The binder covers a patch of bacterial SsrA-binding protein where a helix, with exposed aliphatic side chains and a lysine near its start, lies beside a more polar hairpin turn.

Target sequence: MELIRYKKAYFDFEILETYEAGLVLRGYEVKAIRHKNINLKGGYILFKHGEAWVENIDIGAYQAKNQPPEDTHHPRKLLLKKAEIAKLLAHSESPGLTVVPLRILLKNNRIKLEIGLCRGKKKYDKRDTIKKRDLDREIRKSVKLR

The starting design is a 92-residue helical minibinder: GKKMLRKVRRYENLLDNYRDLFRNHYPNNKETQYFFRQLHKMRKLVKKMRKHAKSKKGRKYLKKLRKMLRKFGKKVAKFAKKHPDDDDDQQQ

The binder's first helix lays Leu14, Tyr18 and Leu21 against the target helix, while its Asn17, Asp20, Asn24 and His25 face the hairpin, target residues Phe47 to Glu51. Its third helix and acidic tail add further contacts. The structures are models, and every effect on binding described here comes from a computed interface score rather than a measurement. Each trial modifies the current lead, initially the starting design.

The first trial, N24H, is inferior by the score and is dropped. Binder Asn24 hydrogen-bonds to the backbone of target His49, whereas histidine finds no lasting partner. The ring probably cannot place a polar atom where the compact amide does.

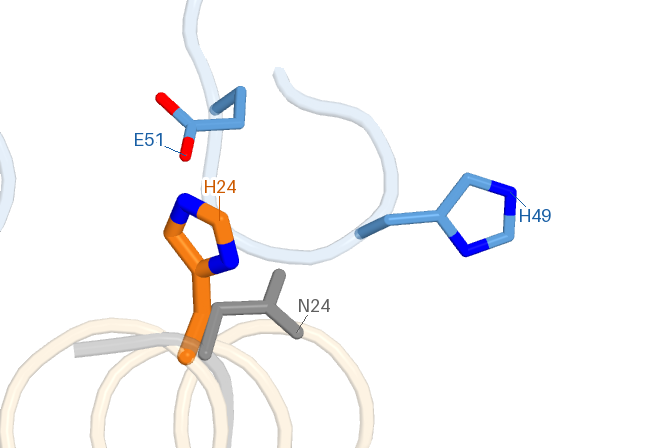
N24H beside target His49 and Glu51, with the old side chain gray, the new one orange and target residues blue. These views use one predicted model apiece and draw its polar contacts as dashes; the discussion ignores those that don't recur across predictions.

R10T, earlier in the first helix, is predicted to be tolerated, but brings no gain and is not kept. Neither arginine nor threonine engages the target consistently, which may explain the indifference despite a shift in pose.

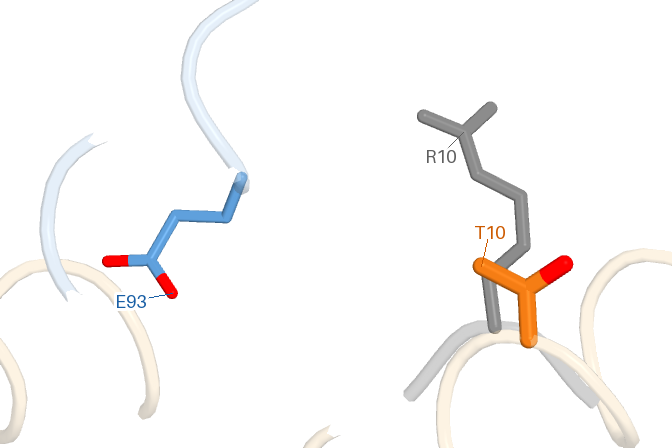
R10T with target Glu93.

L21E is predicted to be severely damaging. Binder Leu21 rests on target Ile85 and Ala86; glutamate holds neither contact, and the binder docks differently. Burying a carboxylate against these nonpolar side chains would likely cost hydration with little in return, so leucine stays.

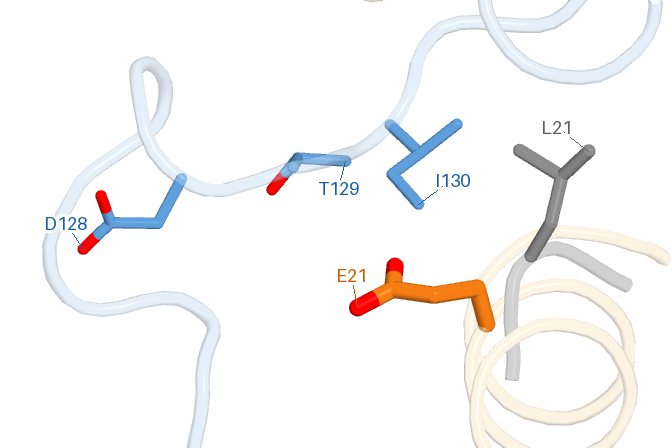
L21E with target Asp128, Thr129 and Ile130, the old binder overlaid on the new pose.

With H25K, the design is far inferior by the score. Binder His25 hydrogen-bonds to target Glu51, lies against target Lys82 and bonds to that lysine through its own backbone. The rejected variant cannot be placed reliably, so repulsion between the new lysine and target Lys82 is only a plausible explanation.

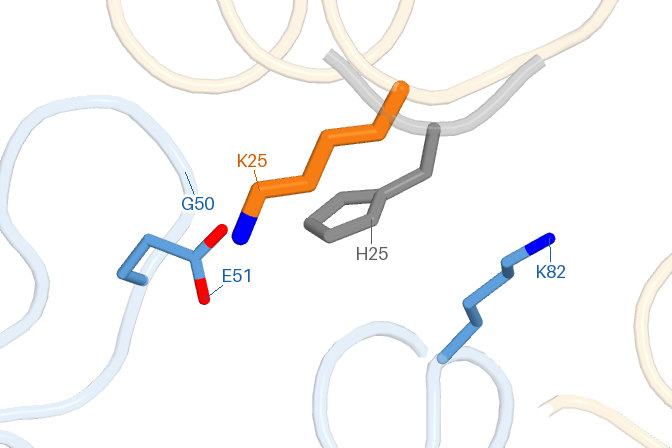
H25K overlaid on the earlier pose, with target Gly50, Glu51 and Lys82.

Pairing N17Q with the tail substitution D85V is predicted to be damaging. Binder Asn17 bonds to the target backbone from Phe47 through Gly50, and binder Asp85 to that of Lys82. The variant sits differently, with its Gln17 grazing target Glu138 and its Val85 against target Thr129. Either set of lost bonds could be responsible, and both substitutions are discarded.

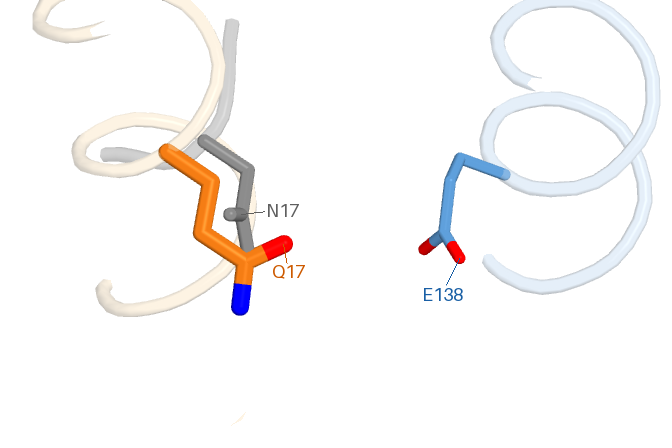
N17Q with target Glu138, the old binder overlaid on the new pose.

R10L together with L21Y is far inferior by the score, leaving the current lead unchanged. No dependable pose emerges. Binder position 10 had no steady contact to lose, so suspicion falls on tyrosine bringing a hydroxyl toward target Ile85 and Ala86, although the pair does not isolate it.

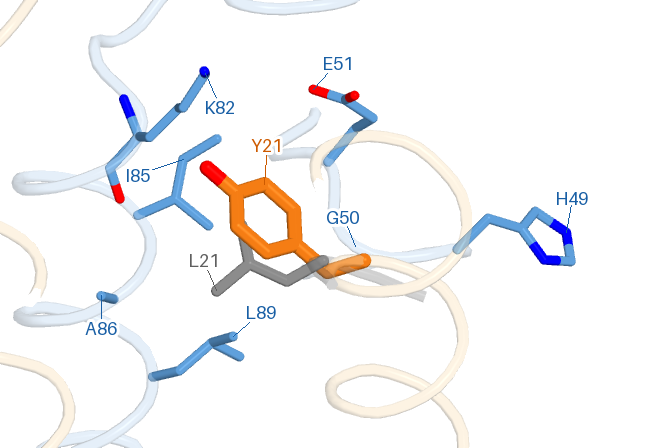
L21Y overlaid on the earlier pose, with target residues including Lys82, Ile85, Ala86 and Leu89.

D85Q is predicted to be strongly damaging. Binder Asp85 nestles against target Lys81 and Lys82 and bonds to the latter's backbone, while glutamine merely brushes Lys82. A short carboxylate seems well suited to the start of this helix, where backbone amides and lysines can both favor negative charge. Aspartate is retained.

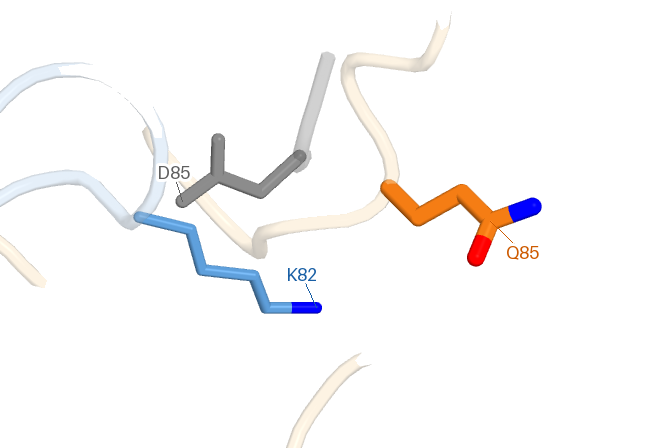
D85Q with target Lys82, the old binder overlaid on the new pose.

The combination of H25Y and Q92F is level with the current lead by the score and is not adopted. In a shifted pose, binder Tyr25 keeps the hydrogen bond to target Glu51 and leans on both it and Lys82, suggesting that another polar ring can serve here. At the binder's tip, Phe92 gives up glutamine's bond to the backbone of target Leu25.

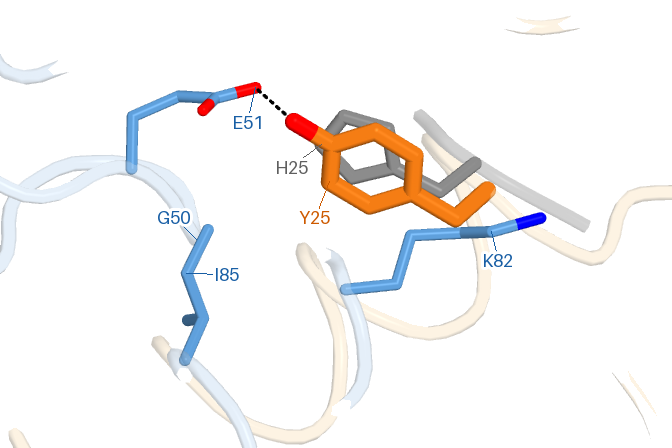
H25Y among target Gly50, Glu51, Lys82 and Ile85.

H25I with A80V, in the third helix, is far inferior by the score and is rejected. Binder Val80 touches target Ala83 as alanine did. Binder Ile25 still meets target Lys82 but cannot hydrogen-bond to Glu51. As the pose shifts, binder Leu21 leaves target Ile85 and binder Asn24 loses its bond to target His49. Removing the polar ring is the likelier cause, though valine may contribute.

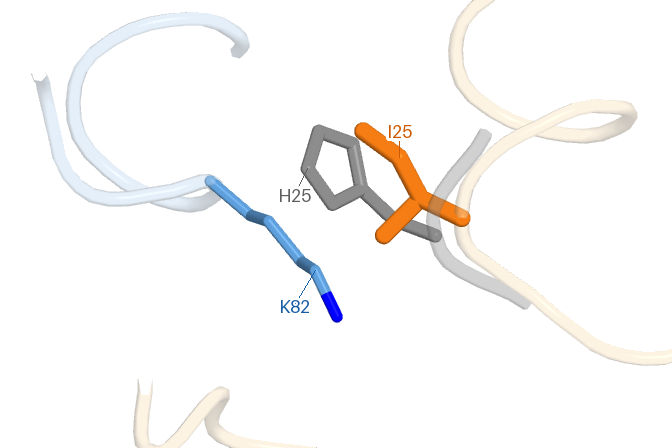
H25I with target Lys82, the old binder overlaid on the new pose.

H25K combined with D85E is predicted to be severely damaging and is set aside. The model offers no trustworthy placement from which to read contacts. H25K alone already carries a large penalty, so this shows only that a longer acid at binder position 85 does not rescue it.

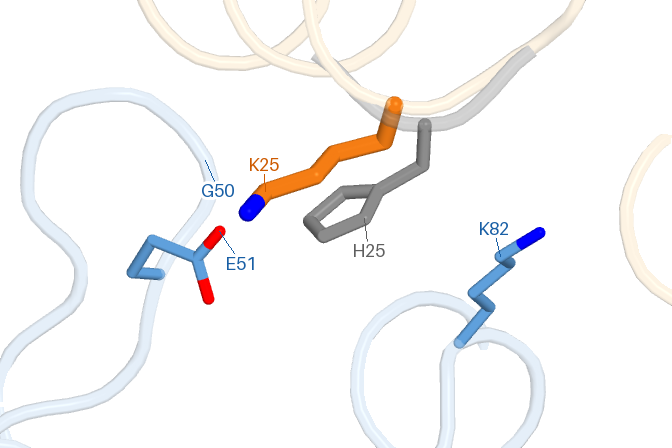
H25K on the earlier design's pose, beside target Gly50, Glu51 and Lys82.

Y26Q, in the loop after the first helix, and A80I are together inferior by the score, and neither is kept. Binder Gln26 loses tyrosine's contact with target Lys82, while binder Ile80 reaches both Lys82 and Ala83. The binder shifts, and its Tyr11 and Tyr18 gain hydrogen bonds to the target helix backbone, but its Asn24 and His25 lose theirs to target His49, Glu51 and Lys82. The new contacts apparently do not repay those lost.

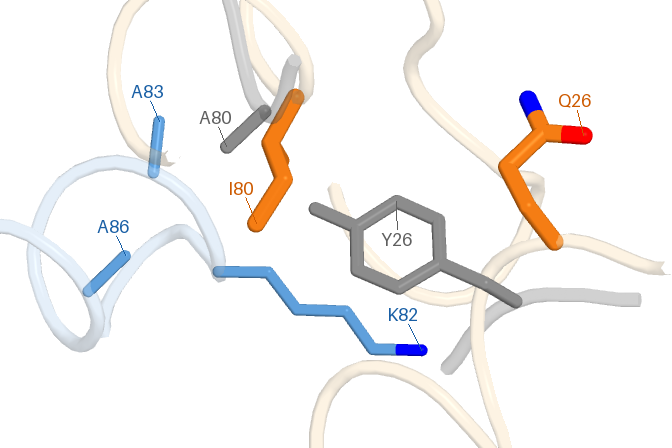
A80I and Y26Q with target Lys82, Ala83 and Ala86.

D20S plus Q91W is predicted to be tolerated, without displacing the current lead. Binder Ser20 lies against target His49 as aspartate did, so that contact seems not to need a charge. The pose shifts, and binder residue 91 trades target Arg110 for Lys81, with no evident net benefit from the large indole.

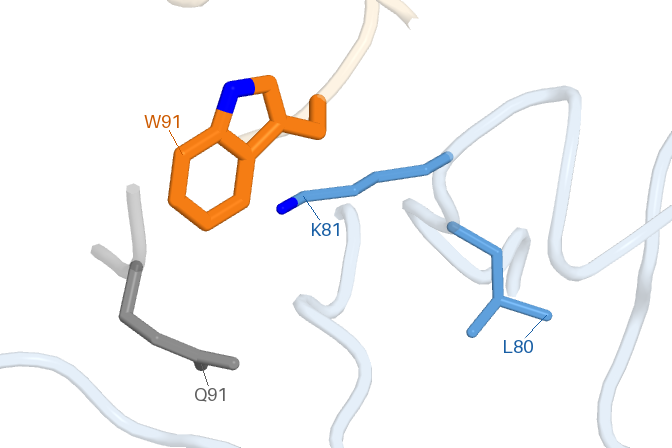
Q91W with target Leu80 and Lys81, the old binder overlaid on the new pose.

D87Y leaves the score essentially unchanged and is not carried forward. Binder Asp87 only skims target Lys81, and tyrosine does no more at Lys82. This tail position is probably too loosely engaged for the change in chemistry to register.

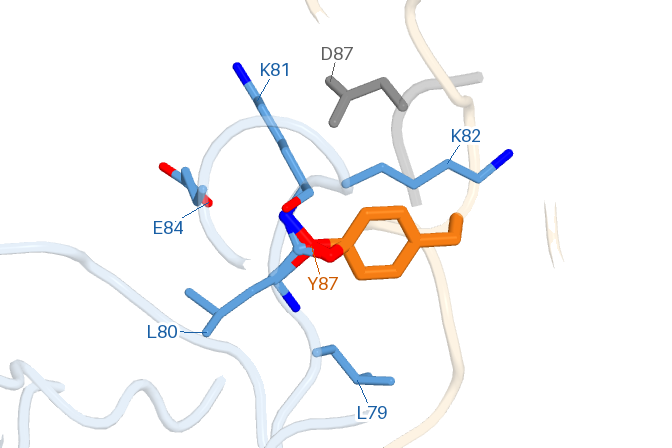
D87Y near target Leu79 to Lys82 and Glu84, the old binder overlaid on the new pose.

Introducing N24R and Y26F is neutral by the score. Binder Arg24 preserves the bond to the backbone of target His49 and adds a salt bridge to Glu51. Binder Phe26 stays on target Lys82, suggesting that the ring suffices, and in the shifted pose the backbone of binder His83 also bonds to that lysine. The contacts do not explain the lack of gain, and the current lead stands.

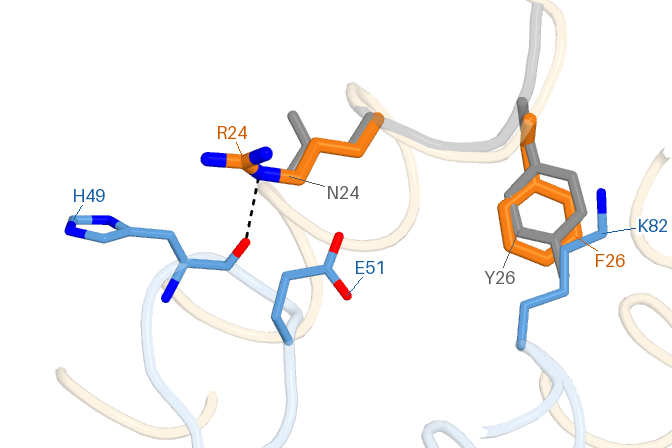
N24R and Y26F with target His49, Glu51 and Lys82.

D20N with D87I is predicted to be tolerated and goes no further. Binder residue 20 loses its contact with target His49, and residue 87 its faint touch on target Lys81. The binder adopts a different pose, so the even result says little about either position in the original arrangement.

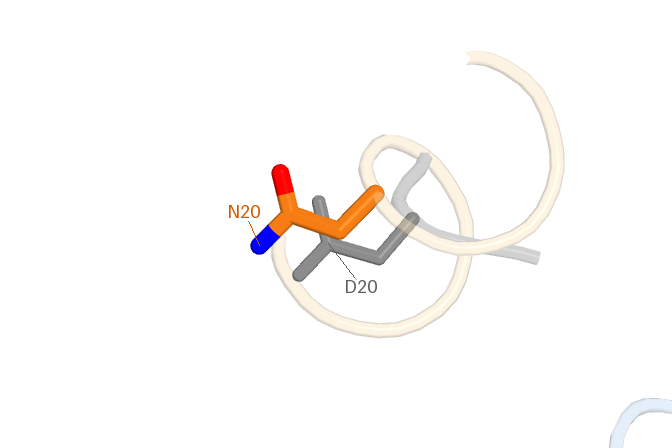
D20N, with the old binder overlaid on the new pose and no target residue near enough to draw.

K81E, in the binder's third helix, together with Q91N is superior by the score, and this design becomes the current lead. Binder residue 81 has no steady target contact before or after, and Asn91 gives up glutamine's contact with target Arg110. The pose shifts, but these contacts do not account for the gain. Reduced positive charge might suit a lysine-rich target, though neither substitution can be credited alone.

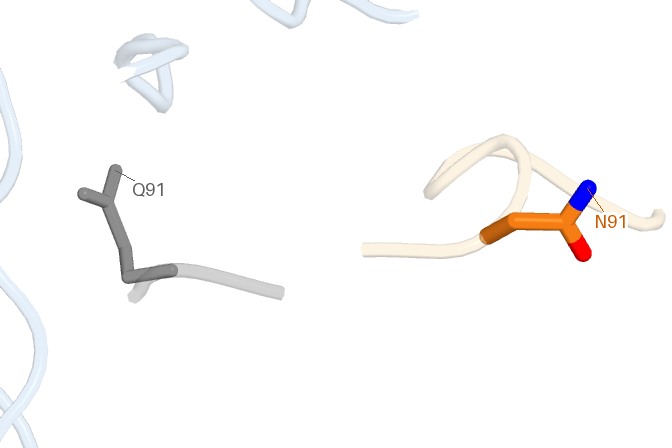
Q91N, with the old binder overlaid on the new pose and no target residue within drawing range.

L21F is predicted to be advantageous and joins the current lead. Binder Leu21 by now touches target Ile85, Ala86 and Leu89; phenylalanine keeps these and also reaches Lys82, although binder Asn17 slips off target Leu89. The larger nonpolar ring probably fills this patch more completely. That fits the poor result with glutamate and hints that tyrosine's hydroxyl was a liability, although tyrosine came with another substitution in an earlier design.

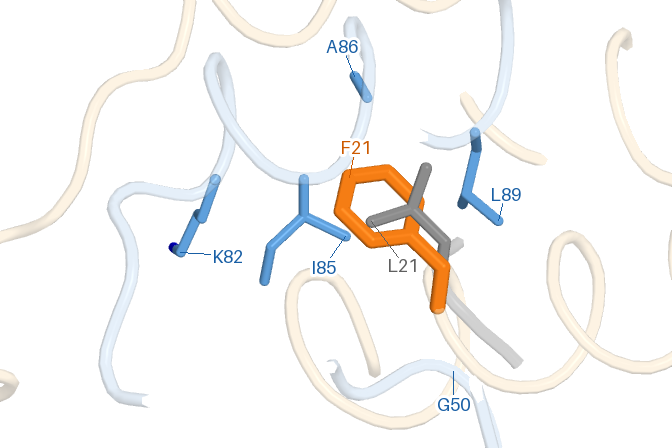
L21F among target Gly50, Lys82, Ile85, Ala86 and Leu89.

F21G with D85T is far inferior by the score, and both are discarded. Binder Gly21 has no side chain to cover the target helix, and Thr85 scarcely reaches target Lys82. Binder Asn24 and His25 also lose their bonds to target Glu51, and fresh contacts from binder Arg10 and Asn17 do not compensate. Both positions have been sensitive to single substitutions, so the blame may be shared.

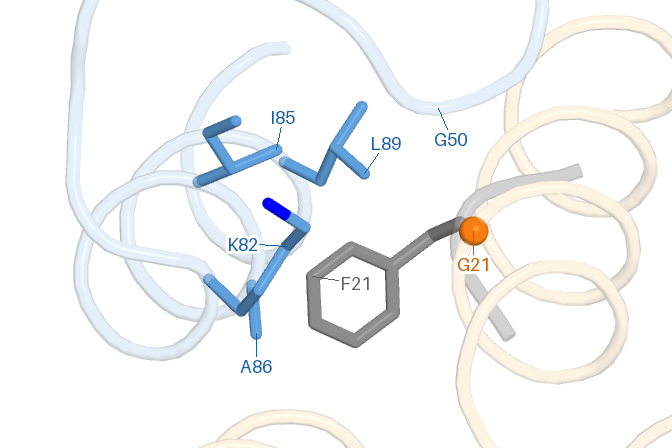
F21G with target Gly50, Lys82, Ile85, Ala86 and Leu89.

H25Y alongside D89A is predicted to be tolerated, and the current lead is unchanged. Binder Tyr25 again hydrogen-bonds to target Glu51 and rests against Glu51, Lys82 and now Ile85, though the backbone bond to Lys82 is gone. Binder Asp89, salt-bridged to target Lys112 at the start, no longer has a steady partner, so alanine has little to remove.

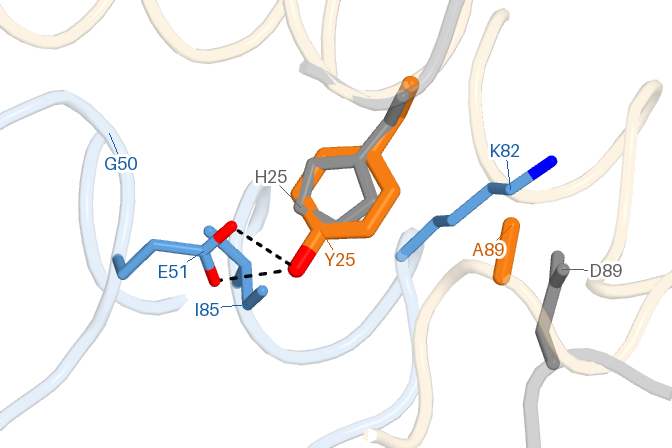
H25Y and D89A, with target Gly50, Glu51, Lys82 and Ile85.

The best design carries L21F, K81E and Q91N. It is far superior to the start by the score, and its interface is predicted with confidence.

Final sequence: GKKMLRKVRRYENLLDNYRDFFRNHYPNNKETQYFFRQLHKMRKLVKKMRKHAKSKKGRKYLKKLRKMLRKFGKKVAKFAEKHPDDDDDQNQ

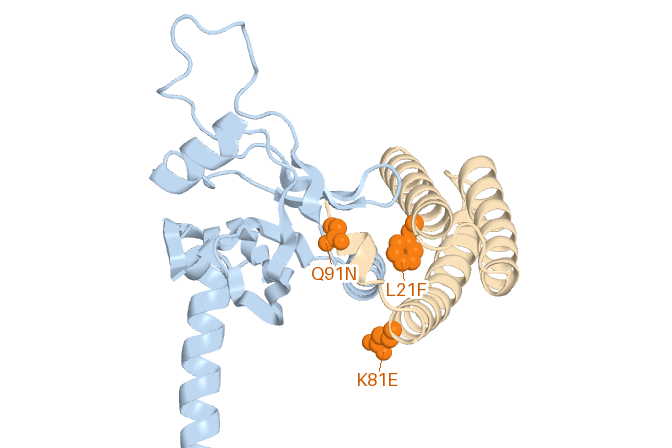
The final complex, with the target pale blue, the binder pale orange and the L21F, K81E and Q91N side chains as orange spheres.

Against this target, the predictions favor a nonpolar anchor bordered by hydrogen bonds. Binder position 21 does best with phenylalanine, spread over target Lys82, Ile85, Ala86 and Leu89. Binder position 25 suits a polar ring, histidine or tyrosine, that bonds to target Glu51 while lying against Lys82, and binder position 85 favors aspartate at the start of the target helix. The models also favor side chains that bond to the hairpin backbone: asparagine at binder position 24, where arginine also serves, and asparagine at 17. The case for the latter, as for an aromatic ring at 26, rests on paired substitutions. Binder positions 10, 20, 87 and the end of the tail appear more permissive. The predictions argue against glutamate, and probably glycine or tyrosine, at the anchor, against lysine or probably isoleucine at 25, against histidine at 24, and against giving up the short acid at 85.